Designing a nanobody against ribosomal protein L30

The target is the bacterial 50S ribosomal protein L30: MPLRLQINAVLQSERFLDKMSKKLLITQTKSGIGYKPKAKKTLIALGLRKMNQTVEQNDTPQIRGMIRVVDYLLKVEEA

The starting nanobody, numbered sequentially rather than by an antibody scheme, is: DVQLVESGGGLVQPGGSLRLSCAASGRTFSTLAIGWFRQAPGKAREFVVAILGSGIKFDAVSLEGRFTISRDNAKNTVYLQINSLRPEDTAVYYCASLELSRDSYGRLTGDPDYWGQGTLVTVSS

Folding the sequences together gives this model.
Amino acid sequence: MPLRLQINAVLQSERFLDKMSKKLLITQTKSGIGYKPKAKKTLIALGLRKMNQTVEQNDTPQIRGMIRVVDYLLKVEEA
Amino acid sequence: DVQLVESGGGLVQPGGSLRLSCAASGRTFSTLAIGWFRQAPGKAREFVVAILGSGIKFDAVSLEGRFTISRDNAKNTVYLQINSLRPEDTAVYYCASLELSRDSYGRLTGDPDYWGQGTLVTVSS
């Protein structure tokens, strides 16, 4: 079985989704290319470096503040 | 742009334990997801366990909890503790960064991105 299929089976399982309680799944839905340095630095601080990448983060005021700076580039989901 | 180096492999007897290390450099470690994989002689590489930047862990269903992953963000290192070693655990163990993304159906997917060189674990009596 390809590694991608092995990994995806776990990432899409109920057991994994249960572990994501109180976590944020943040996906970059638009390119950061051509945006101001503040937006670029904020994406990097969130751990995002390219379109369609997803990171998981704790739901904290600090993370929410970073999301607000670049919210037009993101999709945020509560797991 | 991420470099990963495994260490800690060696020869152990059945029932023994080993701790593998995966040292990372070249990117902000605290947001980096790391997975462990293994390849036994003559077999395809398989997923073992992973840890996300937040500390969330997930493993292959068949491992019965013998593999414990952890991270130390101060040392930019991920650890794999292997307990109750069996001859079938003999393999080259690799760490790799994982990139999470969404597919065209909105489902969460993960892909290994950067790989370490591997460290050999041999379990024999």

All structures and outcomes here express how a computational model sees the interface, and none is a laboratory measurement.

What happens when D111G and P112K enter the binder's CDR3 together?

Prediction: The variant greatly underperforms its parent, the starting design, in silico. In the parent, D111 forms a salt bridge with target R4, and P112 rests against target I7. The variant cannot be placed reliably on the target. Glycine and the loss of proline may loosen the loop, and the added positive charge may suit R4 poorly. Neither mutation is kept.

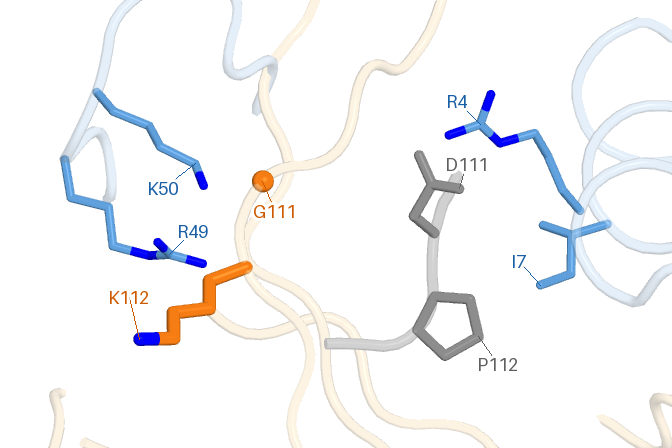
D111G and P112K on the parent's pose near target R4, I7, R49 and K50, with old side chains gray, new ones orange and target residues blue. The close-ups each come from a single predicted structure, whose polar contacts are dashed; some don't hold up in repeat predictions, and the text doesn't count them.

How does K57T in CDR2 fare?

Prediction: It performs about as well as the parent. Binder residue 57 hydrogen-bonds to target K19 through the backbone, which threonine does just as lysine did. The salt bridges from binder E99 and D113 to target R49 disappear at no evident cost, suggesting that they are dispensable. The parent keeps K57.

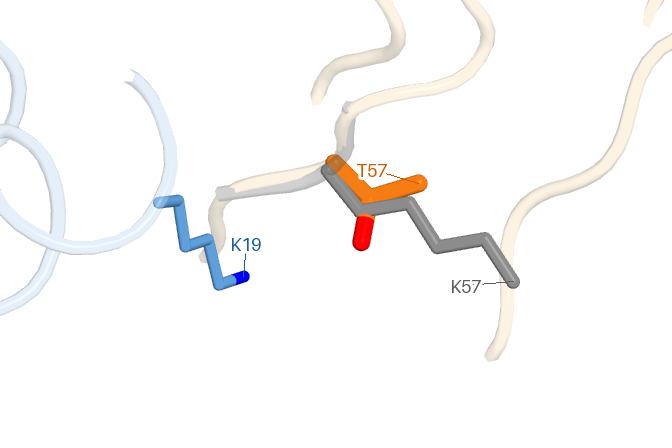
K57T beside target K19.

What does T109V do in CDR3?

Prediction: Variant and parent come out roughly level. Valine resembles threonine in shape, with a methyl replacing the hydroxyl, and both lie against target N8. That contact apparently has no need of the hydroxyl. T109 stays.

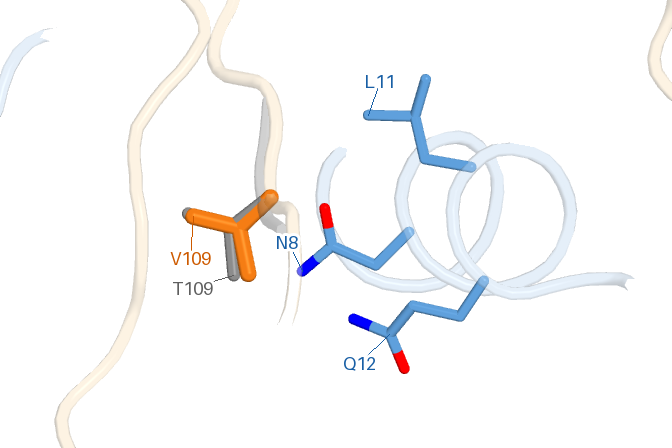
T109V with target N8, L11 and Q12.

What comes of pairing R27S in CDR1 with R102P in CDR3?

Prediction: The pair underperforms by a wide margin. Binder R27 sits against target R49 despite their like charges, while binder R102 touches target T27 and forms a salt bridge with target E77. The variant has no dependable placement. Serine should relieve the repulsion, so proline's constraint on the backbone is a plausible cause, though the two effects cannot be separated. Both mutations are dropped.

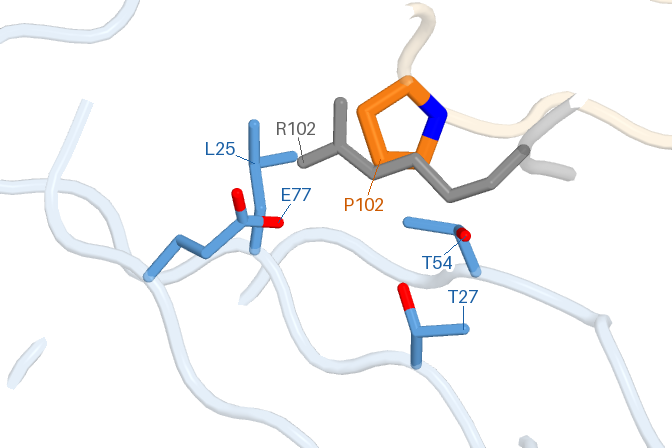
R102P laid onto the parent's pose, with target L25, T27, T54 and E77.

And D111S by itself?

Prediction: It essentially ties with the parent. Serine gives up the salt bridge to target R4 and only grazes target I7, and binder P112 loses its packing against I7. The bridge therefore seems expendable, and its loss is unlikely to explain the result of D111G with P112K. The parent is unchanged.

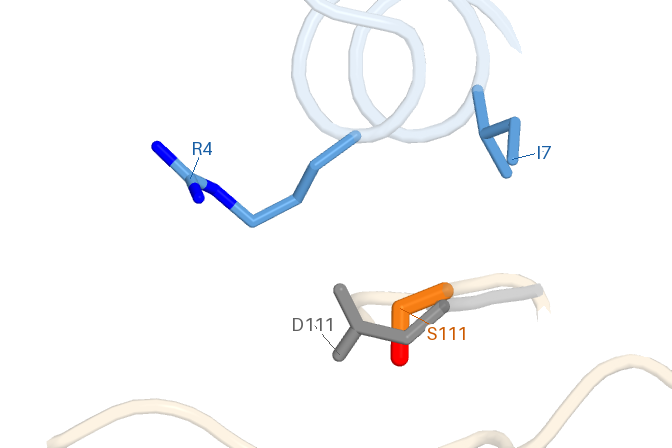
D111S near target R4 and I7.

How do the CDR3 neighbors S101H and R102L work together?

Prediction: This variant outperforms the parent in silico. Histidine, like the serine before it, only brushes target N52, Q53 and T54. Leucine trades arginine's contacts with target T27 and E77 for packing and a backbone hydrogen bond at target T54. Elsewhere, binder I56 gains contact with target F16, and binder L108 leaves T54. A closer fit along the target's strand may explain the gain, although neither mutation is tested alone. Both pass into the new parent.

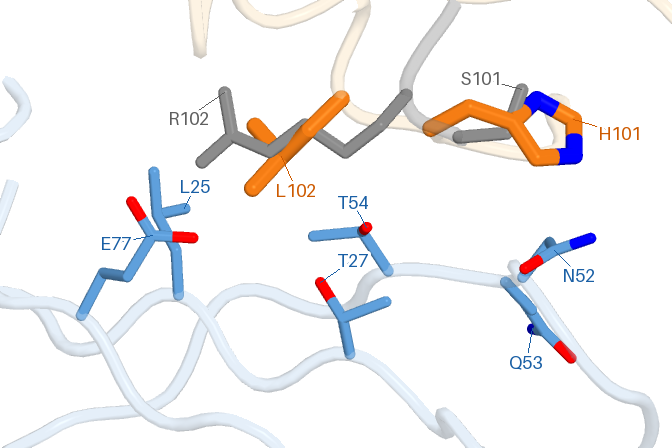
S101H and R102L among target L25, T27, N52, Q53, T54 and E77.

What follows from L100N and G110W, also in CDR3?

Prediction: The variant underperforms severely. In the parent, L100 pairs backbone to backbone with target T54, and G110 makes a backbone hydrogen bond to target N8. With the mutations, no trustworthy arrangement emerges. Tryptophan may be too bulky where glycine allows a close approach, and asparagine removes a nonpolar side chain that may support the loop. Neither is retained.

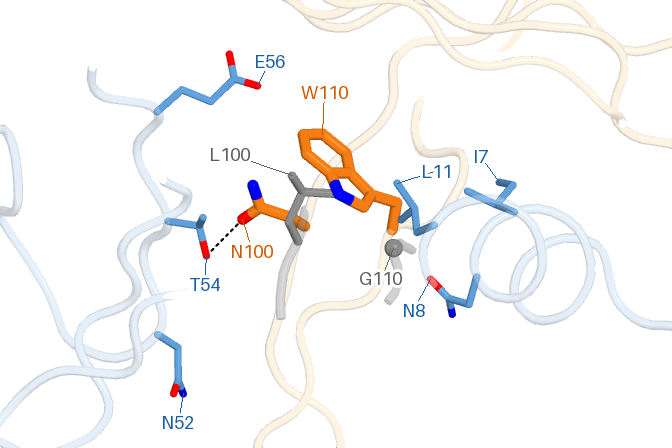
L100N and G110W with target I7, N8, L11, N52, T54 and E56.

What about S54A in CDR2 with L102M in CDR3?

Prediction: Together they underperform the parent. Methionine preserves leucine's packing and backbone bond at target T54. Alanine keeps the backbone bond to target E56 and lies against E56 and Q57, but it cannot make serine's side-chain hydrogen bond to E56. That missing bond is the most visible loss, though methionine's greater flexibility could also contribute. The binder keeps S54 and L102.

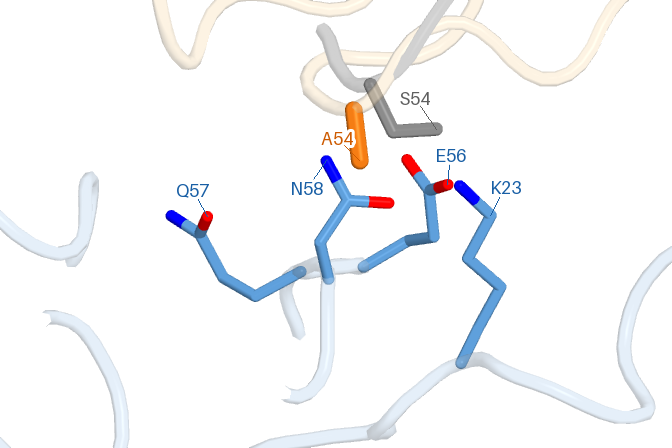
S54A near target K23, E56, Q57 and N58.

How does CDR3 respond to L108V?

Prediction: This single mutation greatly underperforms. Binder L108 nestles against target L11 and F16 and makes a backbone hydrogen bond to target Q12, whereas the valine variant finds no convincing position. Valine is also hydrophobic, but it is shorter and branches next to the backbone, so this patch probably needs leucine's reach and shape. L108 remains.

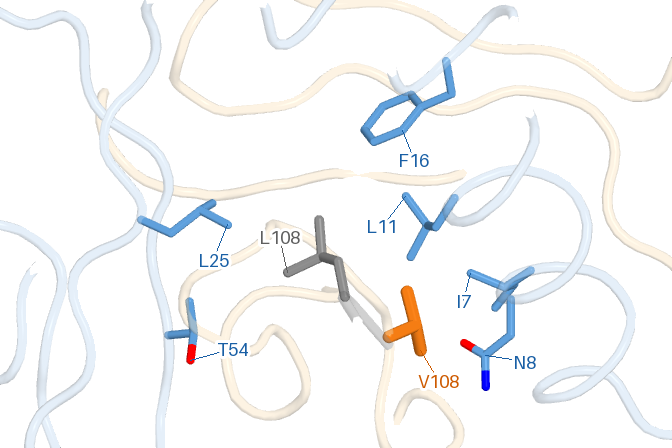
L108V laid onto the parent's pose, with target I7, N8, L11, F16, L25 and T54.

What is the effect of G53N in CDR2?

Prediction: It outperforms the parent. Glycine only skims target E56, while asparagine lightly touches target L46, G47, E56 and Q57. The firmer gains lie elsewhere: binder T31 meets target A45, and binder S54 settles against target K23 and Q57. Asparagine's own contacts explain little, so it may act by adjusting how the loops sit. G53N is carried forward.

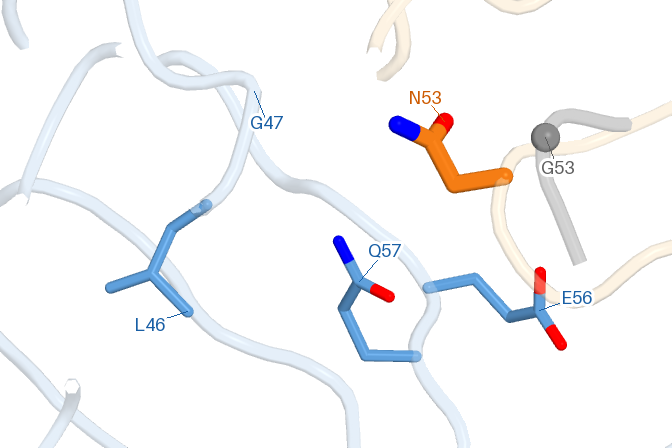
G53N with target L46, G47, E56 and Q57.

What if CDR2 takes both S54D and I56L?

Prediction: The combination underperforms heavily in silico. Aspartate gains a salt bridge with target K23, but it loses serine's hydrogen bonds to target E56 and N58 and puts a negative charge beside E56. Leucine touches the same target residues as isoleucine: F16, K19, M20 and K23. Binder T31, L52 and E99 also lose packing contacts. Charge repulsion is a reasonable explanation, but leucine's different shape may matter too. The parent stands.

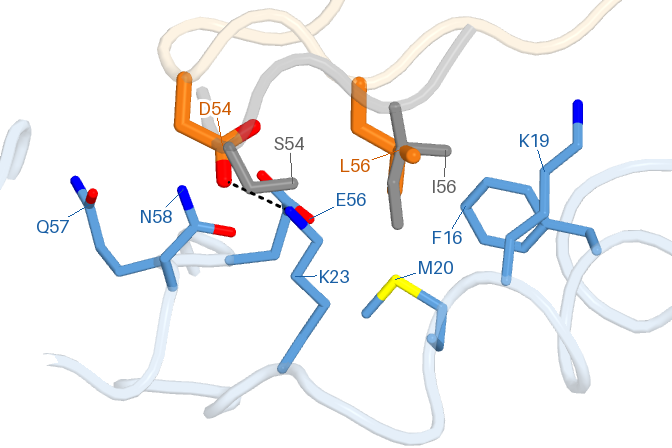
S54D and I56L among target F16, K19, M20, K23, E56, Q57 and N58.

Where do E99T and D111E in CDR3 leave the design?

Prediction: The variant outperforms its parent. Threonine stays against target Q53 but gives up the salt bridge to target K50. E111 loses aspartate's bridge to target R4 and scarcely reaches target I7, from which binder P112 also eases away. Meanwhile, binder L32 meets target R49, and target E56 gains a backbone hydrogen bond from binder N53 and packing from binder S54. Better seating of the other loops may outweigh the lost bridges. Both mutations join the parent, their separate contributions unknown.

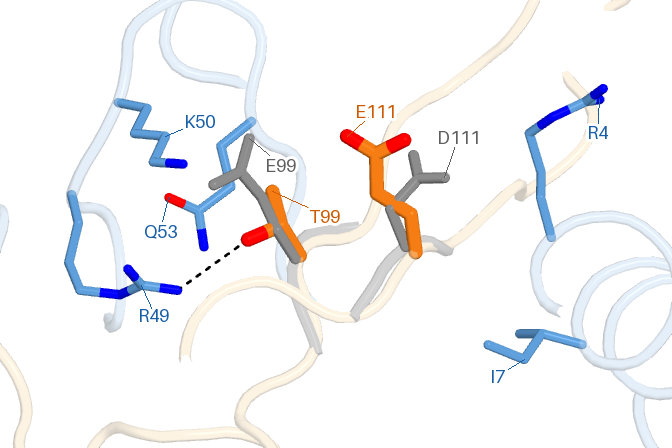
E99T and D111E with target R4, I7, R49, K50 and Q53.

How does F58A in CDR2 compare?

Prediction: It underperforms the parent. The phenylalanine ring spans target V10, L11 and F16, and alanine reaches only F16. Binder I56 also loses contact with target K19 and K23, as does binder L108 with F16. New contacts form at target I44 and E56, but they apparently cannot make up for poorer coverage of the hydrophobic patch. F58 is retained.

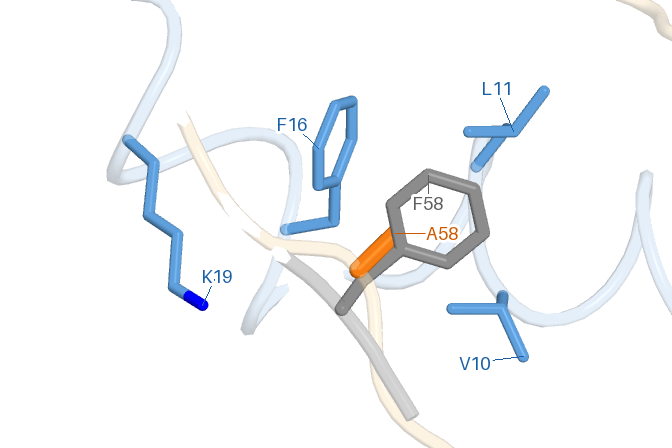
F58A facing target V10, L11, F16 and K19.

What happens with I56L in CDR2 and P112A in CDR3?

Prediction: This pair falls far short of the parent. There, I56 lies against target F16, K19, M20 and K23, while P112 makes only glancing contact with target L3 and I7. The variant's placement is too uncertain to read. Altered branching at 56, a looser backbone at 112, or both could be responsible. Neither mutation is adopted.

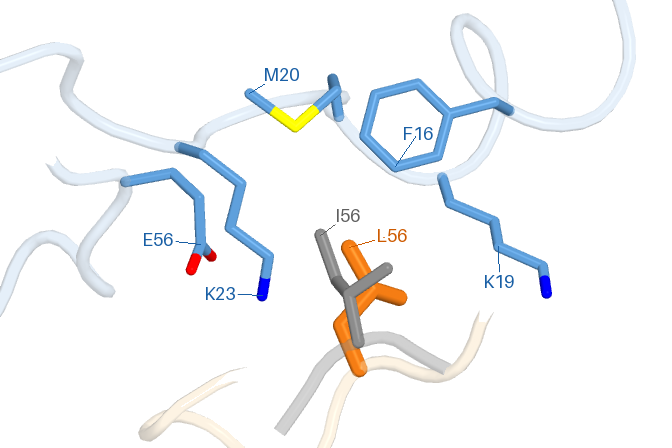
I56L laid onto the parent's pose, with target F16, K19, M20, K23 and E56.

And when P112A accompanies F58A?

Prediction: The variant underperforms drastically. The ring that covers target V10, L11 and F16 is gone again, and this time no reliable complex emerges. Since F58A alone costs less and still gives a defined interface, P112A appears to add harm in this setting. Proline's faint contacts do not explain this, which suggests a role in holding the shape of CDR3. The parent keeps both residues.

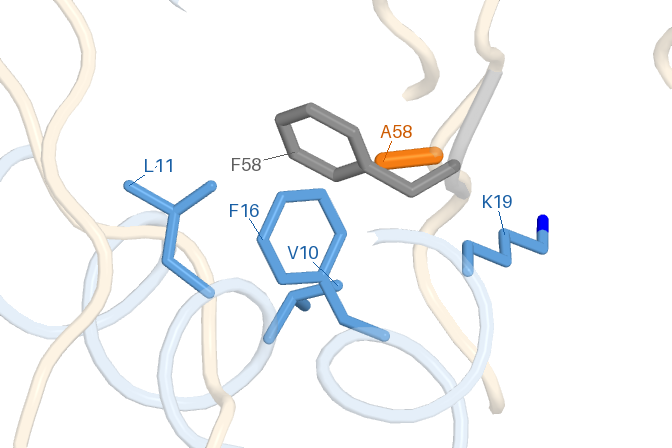
F58A laid onto the parent's pose, with target V10, L11, F16 and K19.

What does I56F do on its own?

Prediction: It underperforms by a large margin. Phenylalanine still touches target F16, K19 and M20 but loses K23. Binder S54 gains a backbone pairing with target E56, yet it too leaves K23, and the backbone bonds from binder N53 to target E56 and from binder K57 to target K19 vanish. The larger ring seems to push CDR2 out of its fit. I56 stays.

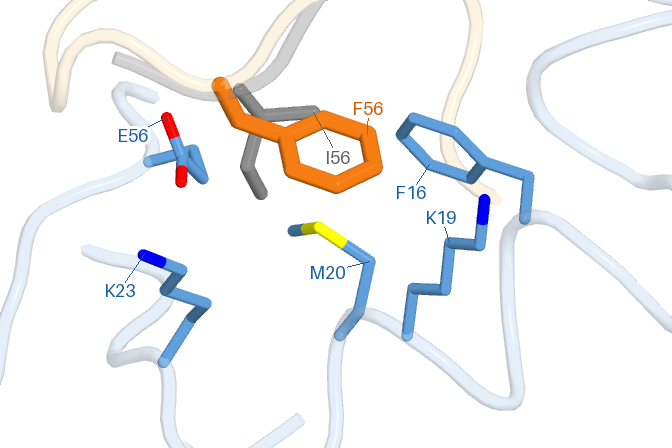
I56F among target F16, K19, M20, K23 and E56.

How does T31V in CDR1 fare alongside L108G in CDR3?

Prediction: The parent far outperforms this variant in silico. Its T31 touches target A45, and its L108 sits among target L11, F16, M20 and L25. The variant cannot be positioned with any certainty. Removing the leucine side chain is the likelier cause, given the result of L108V, although T31V is not tested separately. Both are discarded.

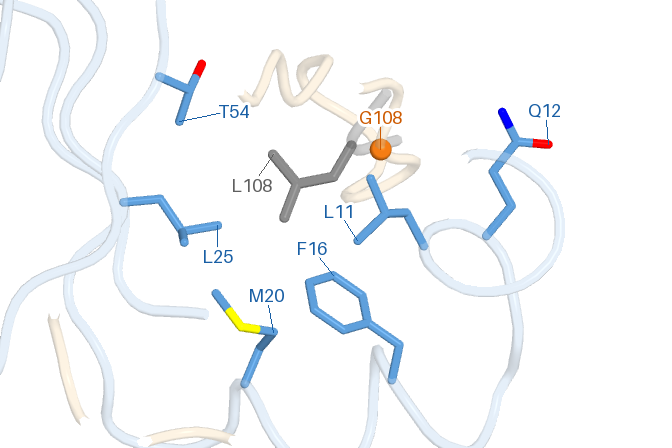
L108G laid onto the parent's pose, with target L11, Q12, F16, M20, L25 and T54.

Which design comes out best overall?

The design carrying G53N, E99T, S101H, R102L and D111E greatly outperforms the starting nanobody in silico, and its interface is predicted with confidence.

Its sequence is: DVQLVESGGGLVQPGGSLRLSCAASGRTFSTLAIGWFRQAPGKAREFVVAILNSGIKFDAVSLEGRFTISRDNAKNTVYLQINSLRPEDTAVYYCASLTLHLDSYGRLTGEPDYWGQGTLVTVSS

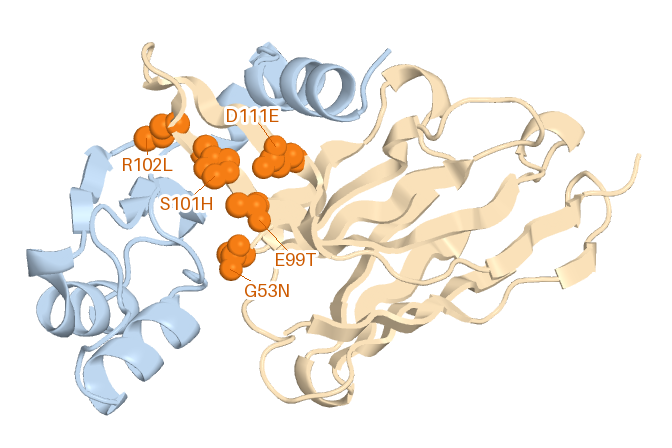
The whole final complex, with the target pale blue, the binder pale orange and the side chains that differ from the start as orange spheres.

What does this target want from a binder?

The predictions favor well-fitted hydrophobic side chains over target V10, L11, F16, M20 and L25. The binder supplies isoleucine at 56, an aromatic ring at 58 and leucine at 108, each supported by a single-mutation comparison. Shape appears to matter as well as hydrophobicity, since I56F and L108V both fare very poorly. Framework residues F37, R45, F47 and W115 cover target L3 and I7 between them, though no variant tests their importance.

Along the target's strand from N52 to Q57, the predictions favor close hydrogen bonding. Binder N53 and S54 offer small, neutral polar residues to target E56. Binder L100 pairs its backbone with target T54, while the jointly introduced H101 and L102 end up bonding to the backbone of target N52 and packing against T54, respectively. The starting salt bridges seem less important, as those from binder positions 99, 102 and 111 are all lost in improved variants. Binder positions 57 and 109 tolerate the substitutions tried.

The predictions argue against shrinking binder residues 58 or 108, enlarging 56, or replacing P112, which may brace CDR3. With less certainty, because the evidence comes from paired mutations, they also disfavor alanine or a negative charge at binder position 54, leucine at 56, proline at 102, and asparagine at 100 combined with a bulky residue at 110.